Researcher: The target is the endoribonuclease HigB: MIKSFRHKGLKRFYSSGSTAGIQVDHAKKLRMQLAALDTAISVEDMDIPGFRLHPLKGKDKGRWSIWVNGNWRMTFEFRDGNAYILDYEDYH

The starting nanobody, numbered sequentially along the chain, is: QVQLAETGGGLVQPGGARTLSCAASESISSFQLMGWYRQAPGKPRELVAEITSSGGKFYGDSLKGRFTISRDNAANTVNLQMNNLAPEDTALYYCNAIRIKGNQLYEYWGQGTQVTVSS

Predicted complex (target, then binder):
């Protein structure tokens, strides 16, 4: 289950469907990724073609990244079947 | 083969209401995302509403407040309640479902049901 967000626009999108805080052309991919995170039992359940799941390193060790589009990523912590501190980031 | 069947379309007067229902040939609990899209003639297909297996809901930006999506696991349907219908809501309405199984993503579409709002 998704438990918490860092990114306010992504939280608003998940909670209400508002696209005001996200890029509109990412909306379908983000809905699919959020739906997958909601049902994931382990982080490996997010290893879906086109998501490019990988662990982050350095100061972000313990977090995971999935690819949204272009340089944009969704990042999160995953433990005990739950996703925490979801963020939505432009990795330029 | 997953089959999605839409019902509830038809002719309706402006200001009227209608409920669309999408029945699936398999348990709807097996889909991570189900919802409704619509396409009016000469326009692109657009999101109307989607619902996750956990009950999270998304609506098209211009449609919130008038349309409500719900999941009925006992009836095995996903329903769209449409209120205060206007001629601009005239479209072919499609059921859509996303299944994630074996780390693969599958997408399914129904054949659509026509909703026509007269004059």
């Amino acid at each position: 289950m998704i438990k918490s967000f860092r990114h306010k626009g992504l939280k608003r999108f998940y909670s209400s469907g508002s696209t005001a805080g996200i890029q509109v052309d990412h909306a379908k991919k983000l809905r699919m990724q959020l739906a997958a995170l909601d049902t994931a039992i382990s982080v490996e359940d997010m290893d879906i073609p086109g998501f490019r799941l990988h662990p982050l390193k350095g100061k972000d060790k313990g977090r995971w990244s999935i690819w949204v589009n272009g340089n944009w990523r969704m990042t999160f912590e995953f433990r005990d079947g739950n996703a925490y501190i979801l963020d939505y980031e432009d990795y330029h | 083969q997953v089959q999605l069947a839409e019902t509830g379309g038809g002719l309706v007067q402006p200001g009227g209401a209608r409920t669309l229902s999408c029945a699936a040939s398999e348990s709807i609990s097996s889909f991570q995302l189900m919802g409704w899209y619509r396409q009016a003639p000469g326009k692109p297909r657009e999101l109307v509403a989607e619902i996750t297996s956990s009950g999270g809901k998304f609506y098209g930006d211009s449609l919130k407040g008038r349309f409500t999506i719900s999941r009925d696991n006992a009836a095995n349907t996903v329903n769209l309640q449409m209120n205060n219908l206007a001629p601009e809501d005239t479209a072919l309405y499609y059921c859509n479902a996303i299944r994630i199984k074996g780390n693969q993503l599958y997408e399914y579409w129904g054949q659509g049901t026509q909703v026509t709002v007269s004059s």

Modeller: Nothing here is measured; every structure and every effect on binding is predicted by a model.

Researcher: Is the variant with G102R and Q104L in CDR3 better than the starting design, worse, or the same?

Modeller: Better, by prediction, so it becomes the parent. Q104 only grazes the target's P49, whereas leucine rests against it, a natural pairing of nonpolar groups. Position 102 has no steady contact as glycine or arginine. The substitutions come together, so neither can be credited alone.

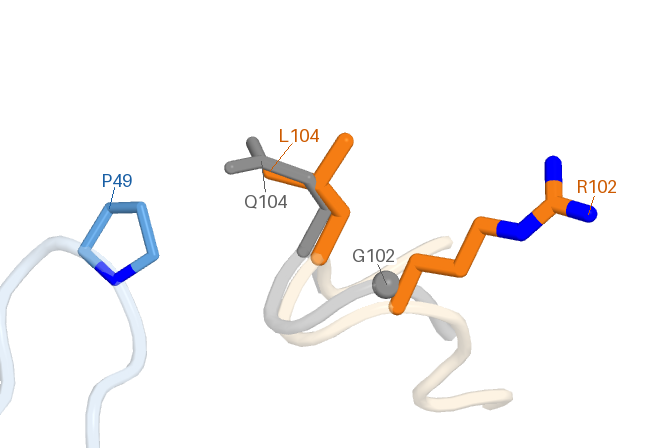
Q104L and G102R with target P49; in close-ups, old side chains are gray, new ones orange and target residues blue. Dashes in these pictures mark polar contacts in a single prediction; some don't hold up in repeat predictions, and the text doesn't count them.

Researcher: Relative to that parent, is N103R, also in CDR3, a tighter or a looser binder?

Modeller: Looser, the model predicts. N103 hydrogen-bonds to the backbone of the target's E44 and D47. Arginine keeps the E44 bond, lies against both residues and forms a salt bridge with D47, but loses the D47 backbone bond. Matching the charge apparently does not make up for asparagine's fit.

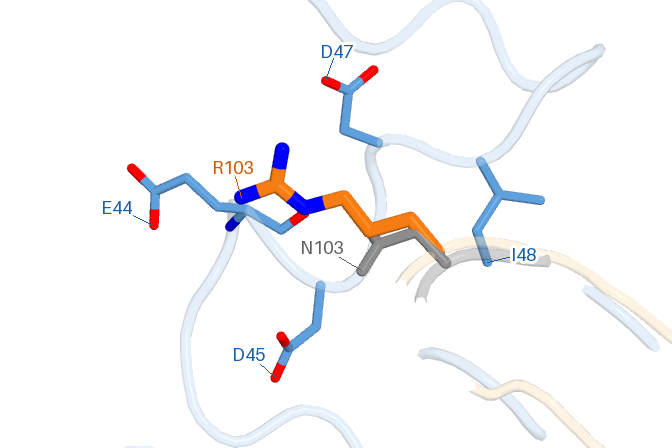
N103R with target E44, D45, D47 and I48.

Researcher: Does N103R with E107Q, its CDR3 neighbour, strengthen, weaken or preserve binding?

Modeller: Weakens it, by this estimate. Arginine again lacks the D47 backbone bond, and neutral Q107 trades a salt bridge with the target's K28 for a faint touch on M32. The binder's T52 and F58 gain contacts, to no net benefit. Since N103R is unfavorable alone, the cost of E107Q is unclear.

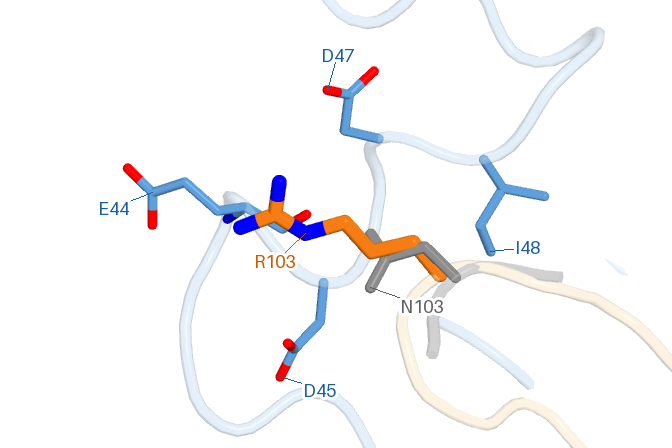
N103R with target E44, D45, D47 and I48.

Researcher: Will G56V in CDR2 let the binder engage the target more strongly?

Modeller: Yes, more strongly in the prediction, and it is carried forward. Glycine has no side chain and no steady contact, while valine reaches the target's Y14. Covering part of that aromatic ring with a nonpolar group probably explains the gain.

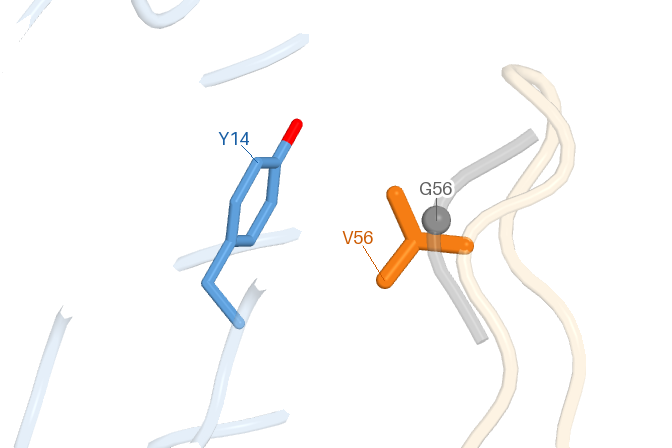
G56V with target Y14.

Researcher: S54L in CDR2: good idea or bad idea for binding?

Modeller: Neither, really. Predicted binding holds about steady, so the parent keeps serine. S54 hydrogen-bonds to the target's D38, and leucine simply leans against it. Either the added surface offsets the lost bond, or that bond contributes little.

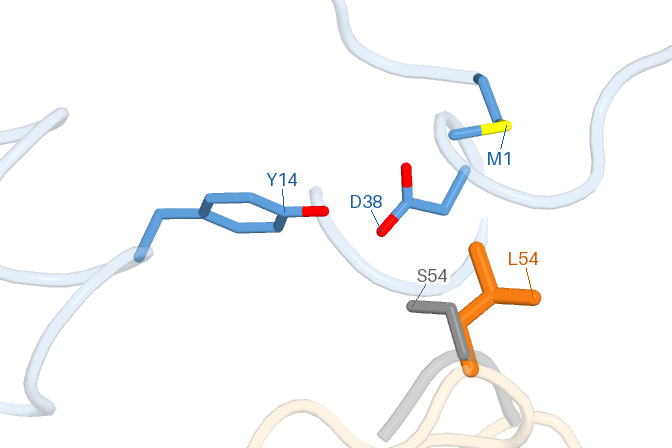
S54L with target M1, Y14 and D38.

Researcher: Is F58H in CDR2 better than the parent, worse, or the same?

Modeller: Far worse, by prediction. F58 sits against the target's F13 and R31. Histidine leaves both for Y14 and S15, hydrogen-bonding to the Y14 backbone, and the binder's L33, Y59 and D61 pick up contacts. These apparently cannot replace a large nonpolar ring lying against an aromatic and an arginine.

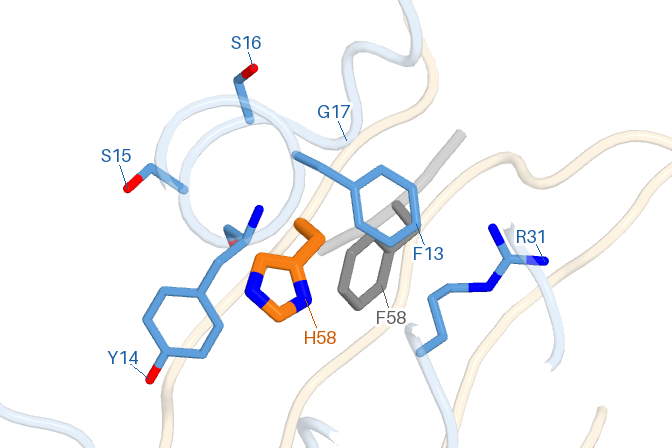
F58H with target F13 to G17 and R31.

Researcher: Is the CDR2 variant with T52E and S54G tighter or looser?

Modeller: Looser, as modelled. T52 just brushes the target's A35; glutamate presses against A35 and D38, putting like charges close together. Glycine at 54 also drops the hydrogen bond to D38. Repulsion and the missing bond may both contribute, despite new links from the binder's Y37 and E50 to the target's K28.

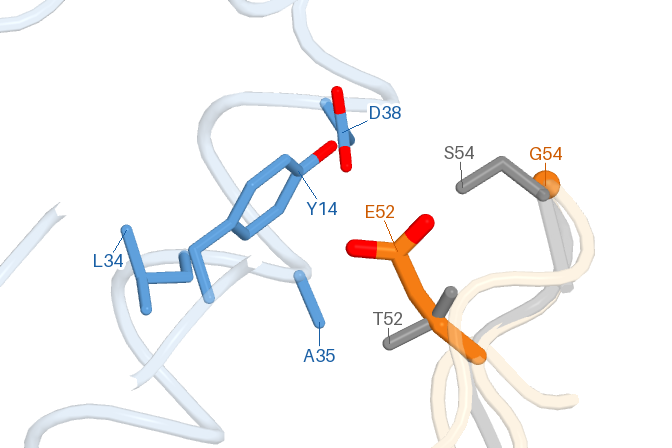
T52E and S54G with target Y14, L34, A35 and D38.

Researcher: What is your estimate for V56D in CDR2?

Modeller: It weakens binding greatly, by this estimate. Aspartate loses valine's contact with the target's Y14. Other contacts shift too: the binder's L47, S54 and F58 lose their respective partners R31, D38 and F13, although Y37 and F58 find new ones. A charged group seems poorly suited to this spot beside an aromatic ring.

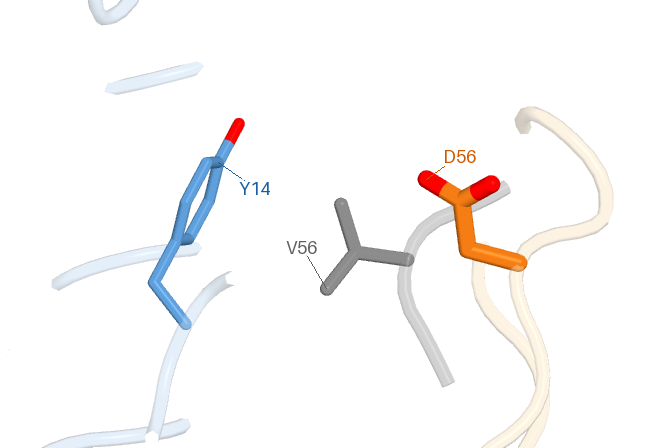
V56D with target Y14.

Researcher: Will N103T in CDR3 make the binder engage more strongly?

Modeller: No, less strongly in the prediction. Threonine touches the target's D45 and D47 but makes neither of asparagine's backbone hydrogen bonds, though the binder's I98 gains contact with M32. Threonine is polar too, so asparagine's reach and amide geometry are probably what count.

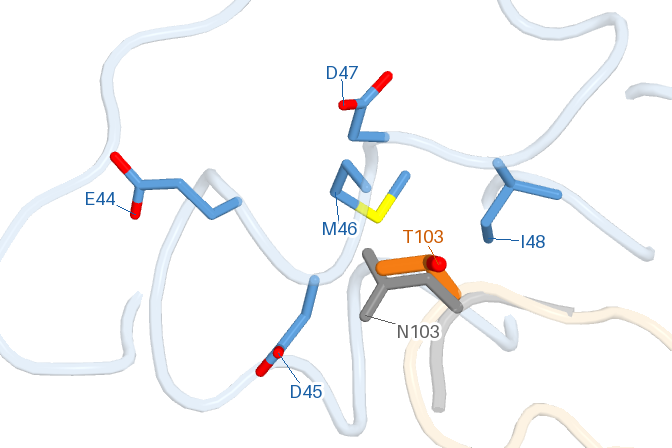
N103T with target E44 to I48.

Researcher: F58L in CDR2: good idea or bad?

Modeller: Bad idea; predicted binding drops sharply. Leucine leaves the target's F13 and R31 for Y14 and G17, and the binder's I100 loses I48. Taken with histidine, this suggests that neither a ring nor hydrophobicity is enough alone: phenylalanine supplies both.

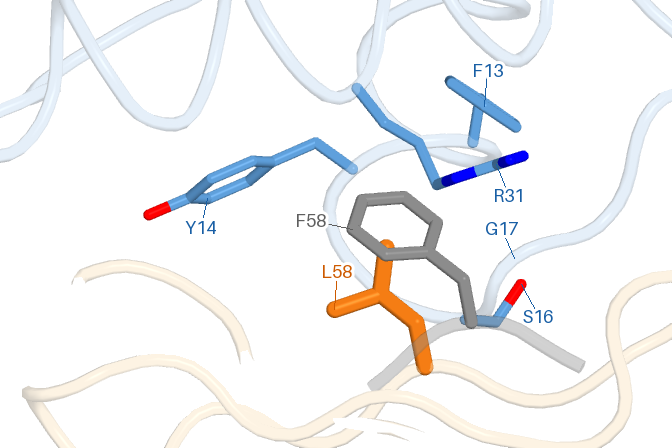
F58L with target F13, Y14, S16, G17 and R31.

Researcher: How does N103G in CDR3 compare with the parent?

Modeller: Far worse, by prediction. The hydrogen bonds to the target's E44 and D47 backbone vanish, glycine only skims D47, I48 and P49, and the binder's L104 comes away from P49. Glycine's flexibility may loosen this stretch of the loop.

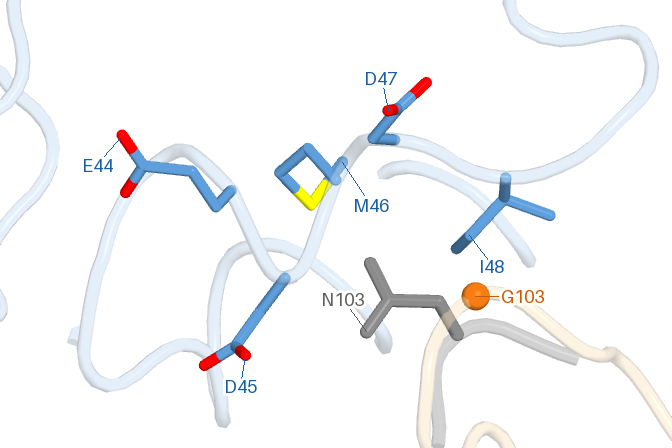
N103G with target E44 to I48.

Researcher: Is L33Q in CDR1 a tighter or a looser binder?

Modeller: Much looser, the model predicts. L33 nestles against R31 and M32 on a target helix, while glutamine contacts A35 instead. Methionine and the hydrocarbon stem of arginine offer a greasy surface, which probably suits leucine better than a polar amide.

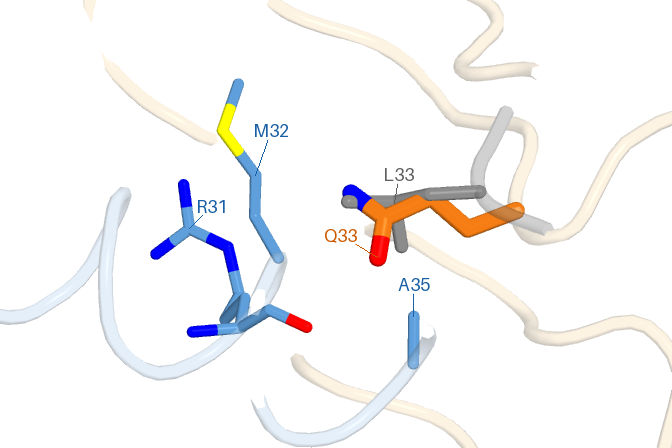
L33Q with target R31, M32 and A35.

Researcher: Does L105F in CDR3 strengthen, weaken or preserve binding?

Modeller: Roughly preserves it, by this estimate, and leucine stays. L105 touches the target's M32; phenylalanine keeps that and reaches I48 and F51. This hydrophobic patch has room for a ring, but the wider contact brings no clear gain.

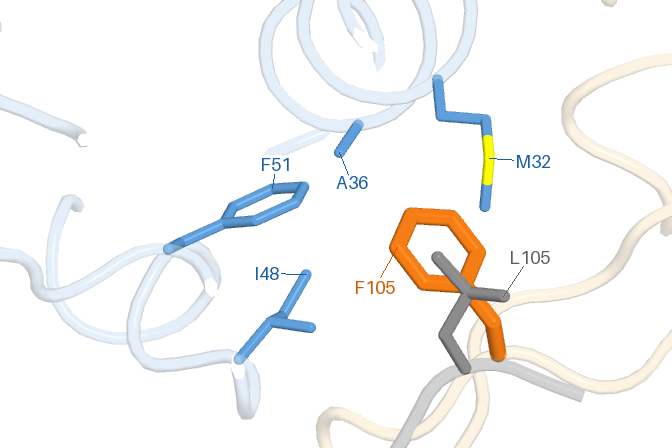
L105F with target M32, A36, I48 and F51.

Researcher: Will S54N in CDR2 give stronger engagement?

Modeller: No, about as strong in the prediction, so serine remains. Asparagine keeps the hydrogen bond to the target's D38, adds one to its backbone and sits closely against it. With serine, leucine and asparagine all comparable, this position looks tolerant.

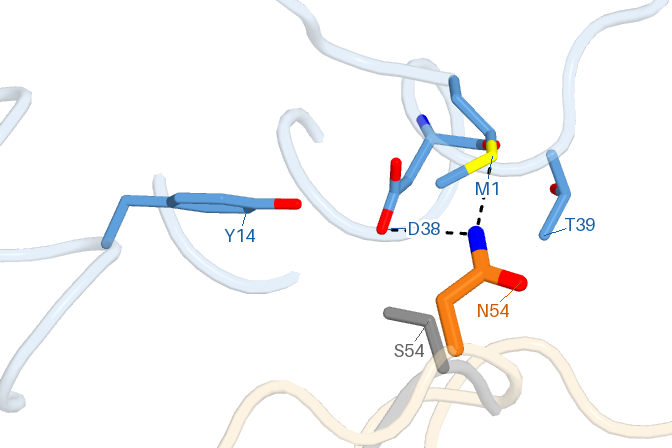
S54N with target M1, Y14, D38 and T39.

Researcher: L105Y in CDR3: good idea or bad?

Modeller: Bad idea; predicted binding falls steeply. Tyrosine keeps the target's M32 and adds I48, but misses F51, and the binder's N103 loses its D47 backbone bond. Since phenylalanine is tolerated, the hydroxyl is the likely culprit, perhaps too polar or too long for this patch.

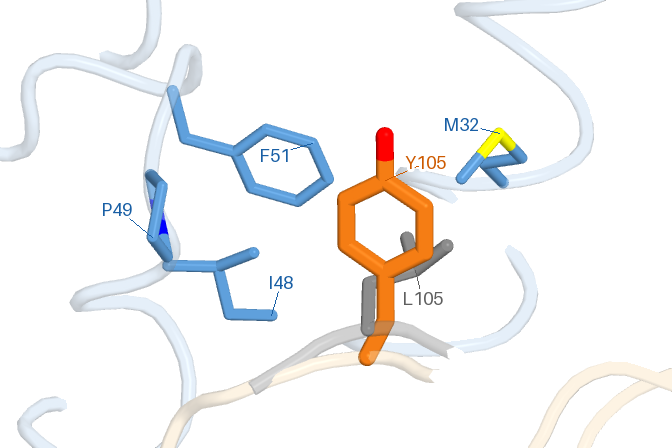
L105Y with target M32, I48, P49 and F51.

Researcher: Is the CDR3 variant with N103R and L105I better, worse, or the same?

Modeller: Worse, by prediction. Isoleucine extends the contact from the target's M32 to I48 and F51, while arginine again keeps the E44 backbone bond and loses the one to D47. The result resembles N103R alone, so L105I offers no rescue, though its own effect is unknown.

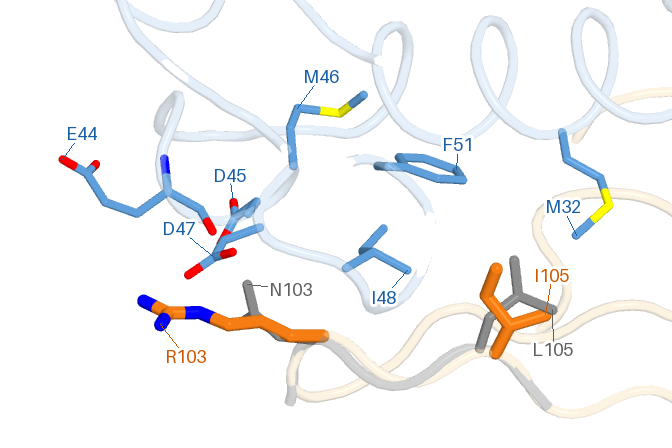
N103R and L105I with target M32, E44 to I48, and F51.

Researcher: Is Q32S in CDR1 with I100V in CDR3 tighter or looser?

Modeller: Much looser, as modelled. Q32 lies against the target's T39; serine hydrogen-bonds to it and touches A35. I100 spans the target's A36 and I48, but the shorter valine reaches only A36, and the binder's N103 loses its E44 bond. Reduced nonpolar contact is a plausible cause, but the substitutions cannot be separated.

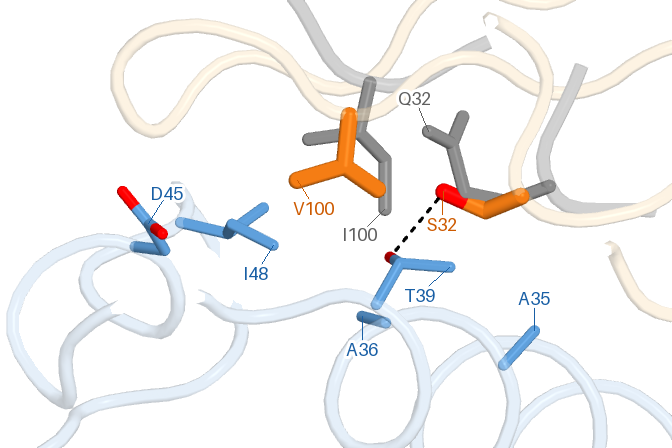
Q32S and I100V with target A35, A36, T39, D45 and I48.

Researcher: Does I100L in CDR3 strengthen, weaken or preserve binding?

Modeller: Strengthens it, by this estimate, and it becomes the parent. Leucine keeps the target's A36 and I48 and adds M32. The binder's L33, I98 and R102 gain contacts with A35, M32 and E44 respectively, while N103 loses its earlier hydrogen bonds and L104 leaves P49. Leucine branches farther from the backbone, and its fit to the hydrophobic patch seems to outweigh those losses.

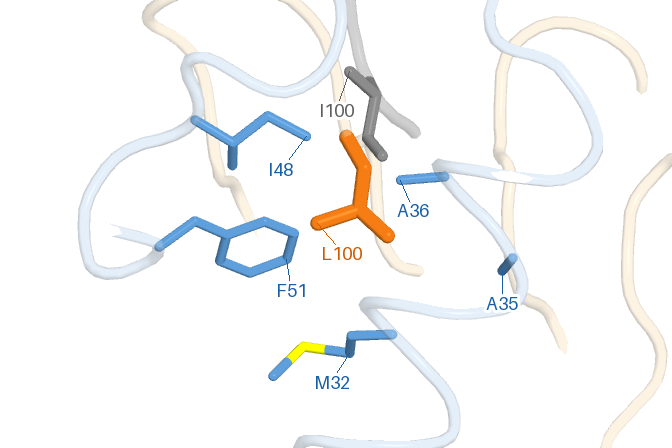
I100L with target M32, A35, A36, I48 and F51.

Researcher: Will I98L in CDR3 let the binder engage more strongly?

Modeller: No, far less strongly in the prediction. Both side chains touch the target's M32, but with leucine the binder's L33 loses M32, and L100 loses M32 and A36. N103 and L104 regain their earlier contacts without compensating. The changed branching probably disturbs how the neighbours fit around M32.

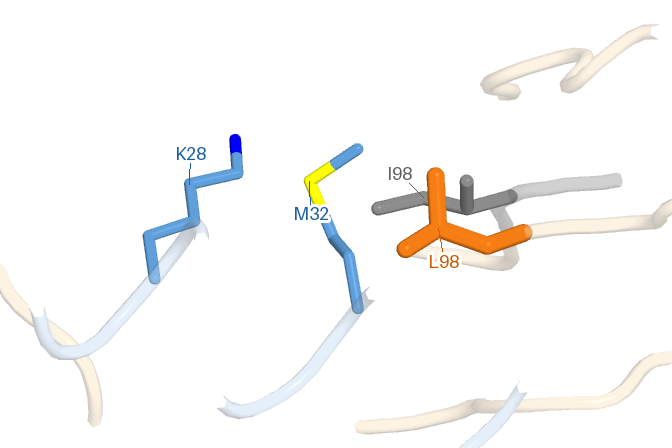
I98L with target K28 and M32.

Researcher: Which design is best overall?

Modeller: The one carrying G56V, I100L, G102R and Q104L, predicted to bind far better than the start, with a confidently modelled interface: QVQLAETGGGLVQPGGARTLSCAASESISSFQLMGWYRQAPGKPRELVAEITSSGVKFYGDSLKGRFTISRDNAANTVNLQMNNLAPEDTALYYCNAIRLKRNLLYEYWGQGTQVTVSS

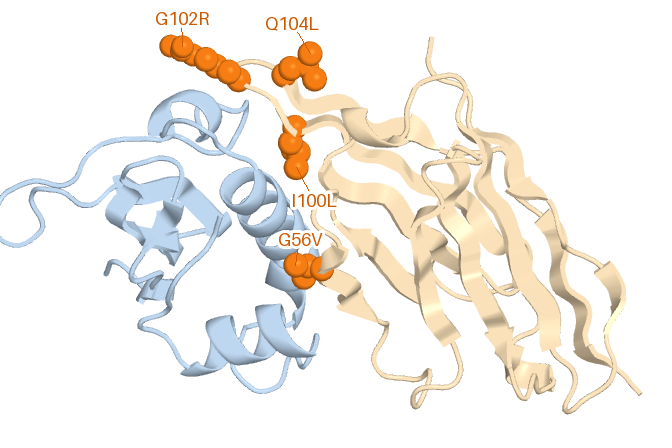
The final complex, with the target pale blue, the binder pale orange and the changed side chains as orange spheres.

Researcher: What does this target want from a binder?

Modeller: The predictions favor well-fitted nonpolar side chains on two patches. Around the target's M32, A36 and I48, they favor the binder's L33, I98, L100 and leucine or phenylalanine at 105. Shape matters, since the same isoleucine-to-leucine swap helps at 100 and hurts at 98. On the other patch, they favor F58 against the target's F13 and R31, and V56 against Y14.

Polar contacts accompany these: the binder's Y37 and E50 with the target's R31, E107 with K28, D61 with T19, and the tolerant position 54 with D38. Asparagine is preferred at 103, although those comparisons precede I100L, after which it bonds to the target's D47 through its own backbone. R102 and L104 are supported only as a pair.

The predictions disfavor glutamine at 33, aspartate at 56, histidine or leucine at 58, tyrosine at 105, and possibly an acid near the target's D38. Extra contacts alone do not reliably improve predicted binding.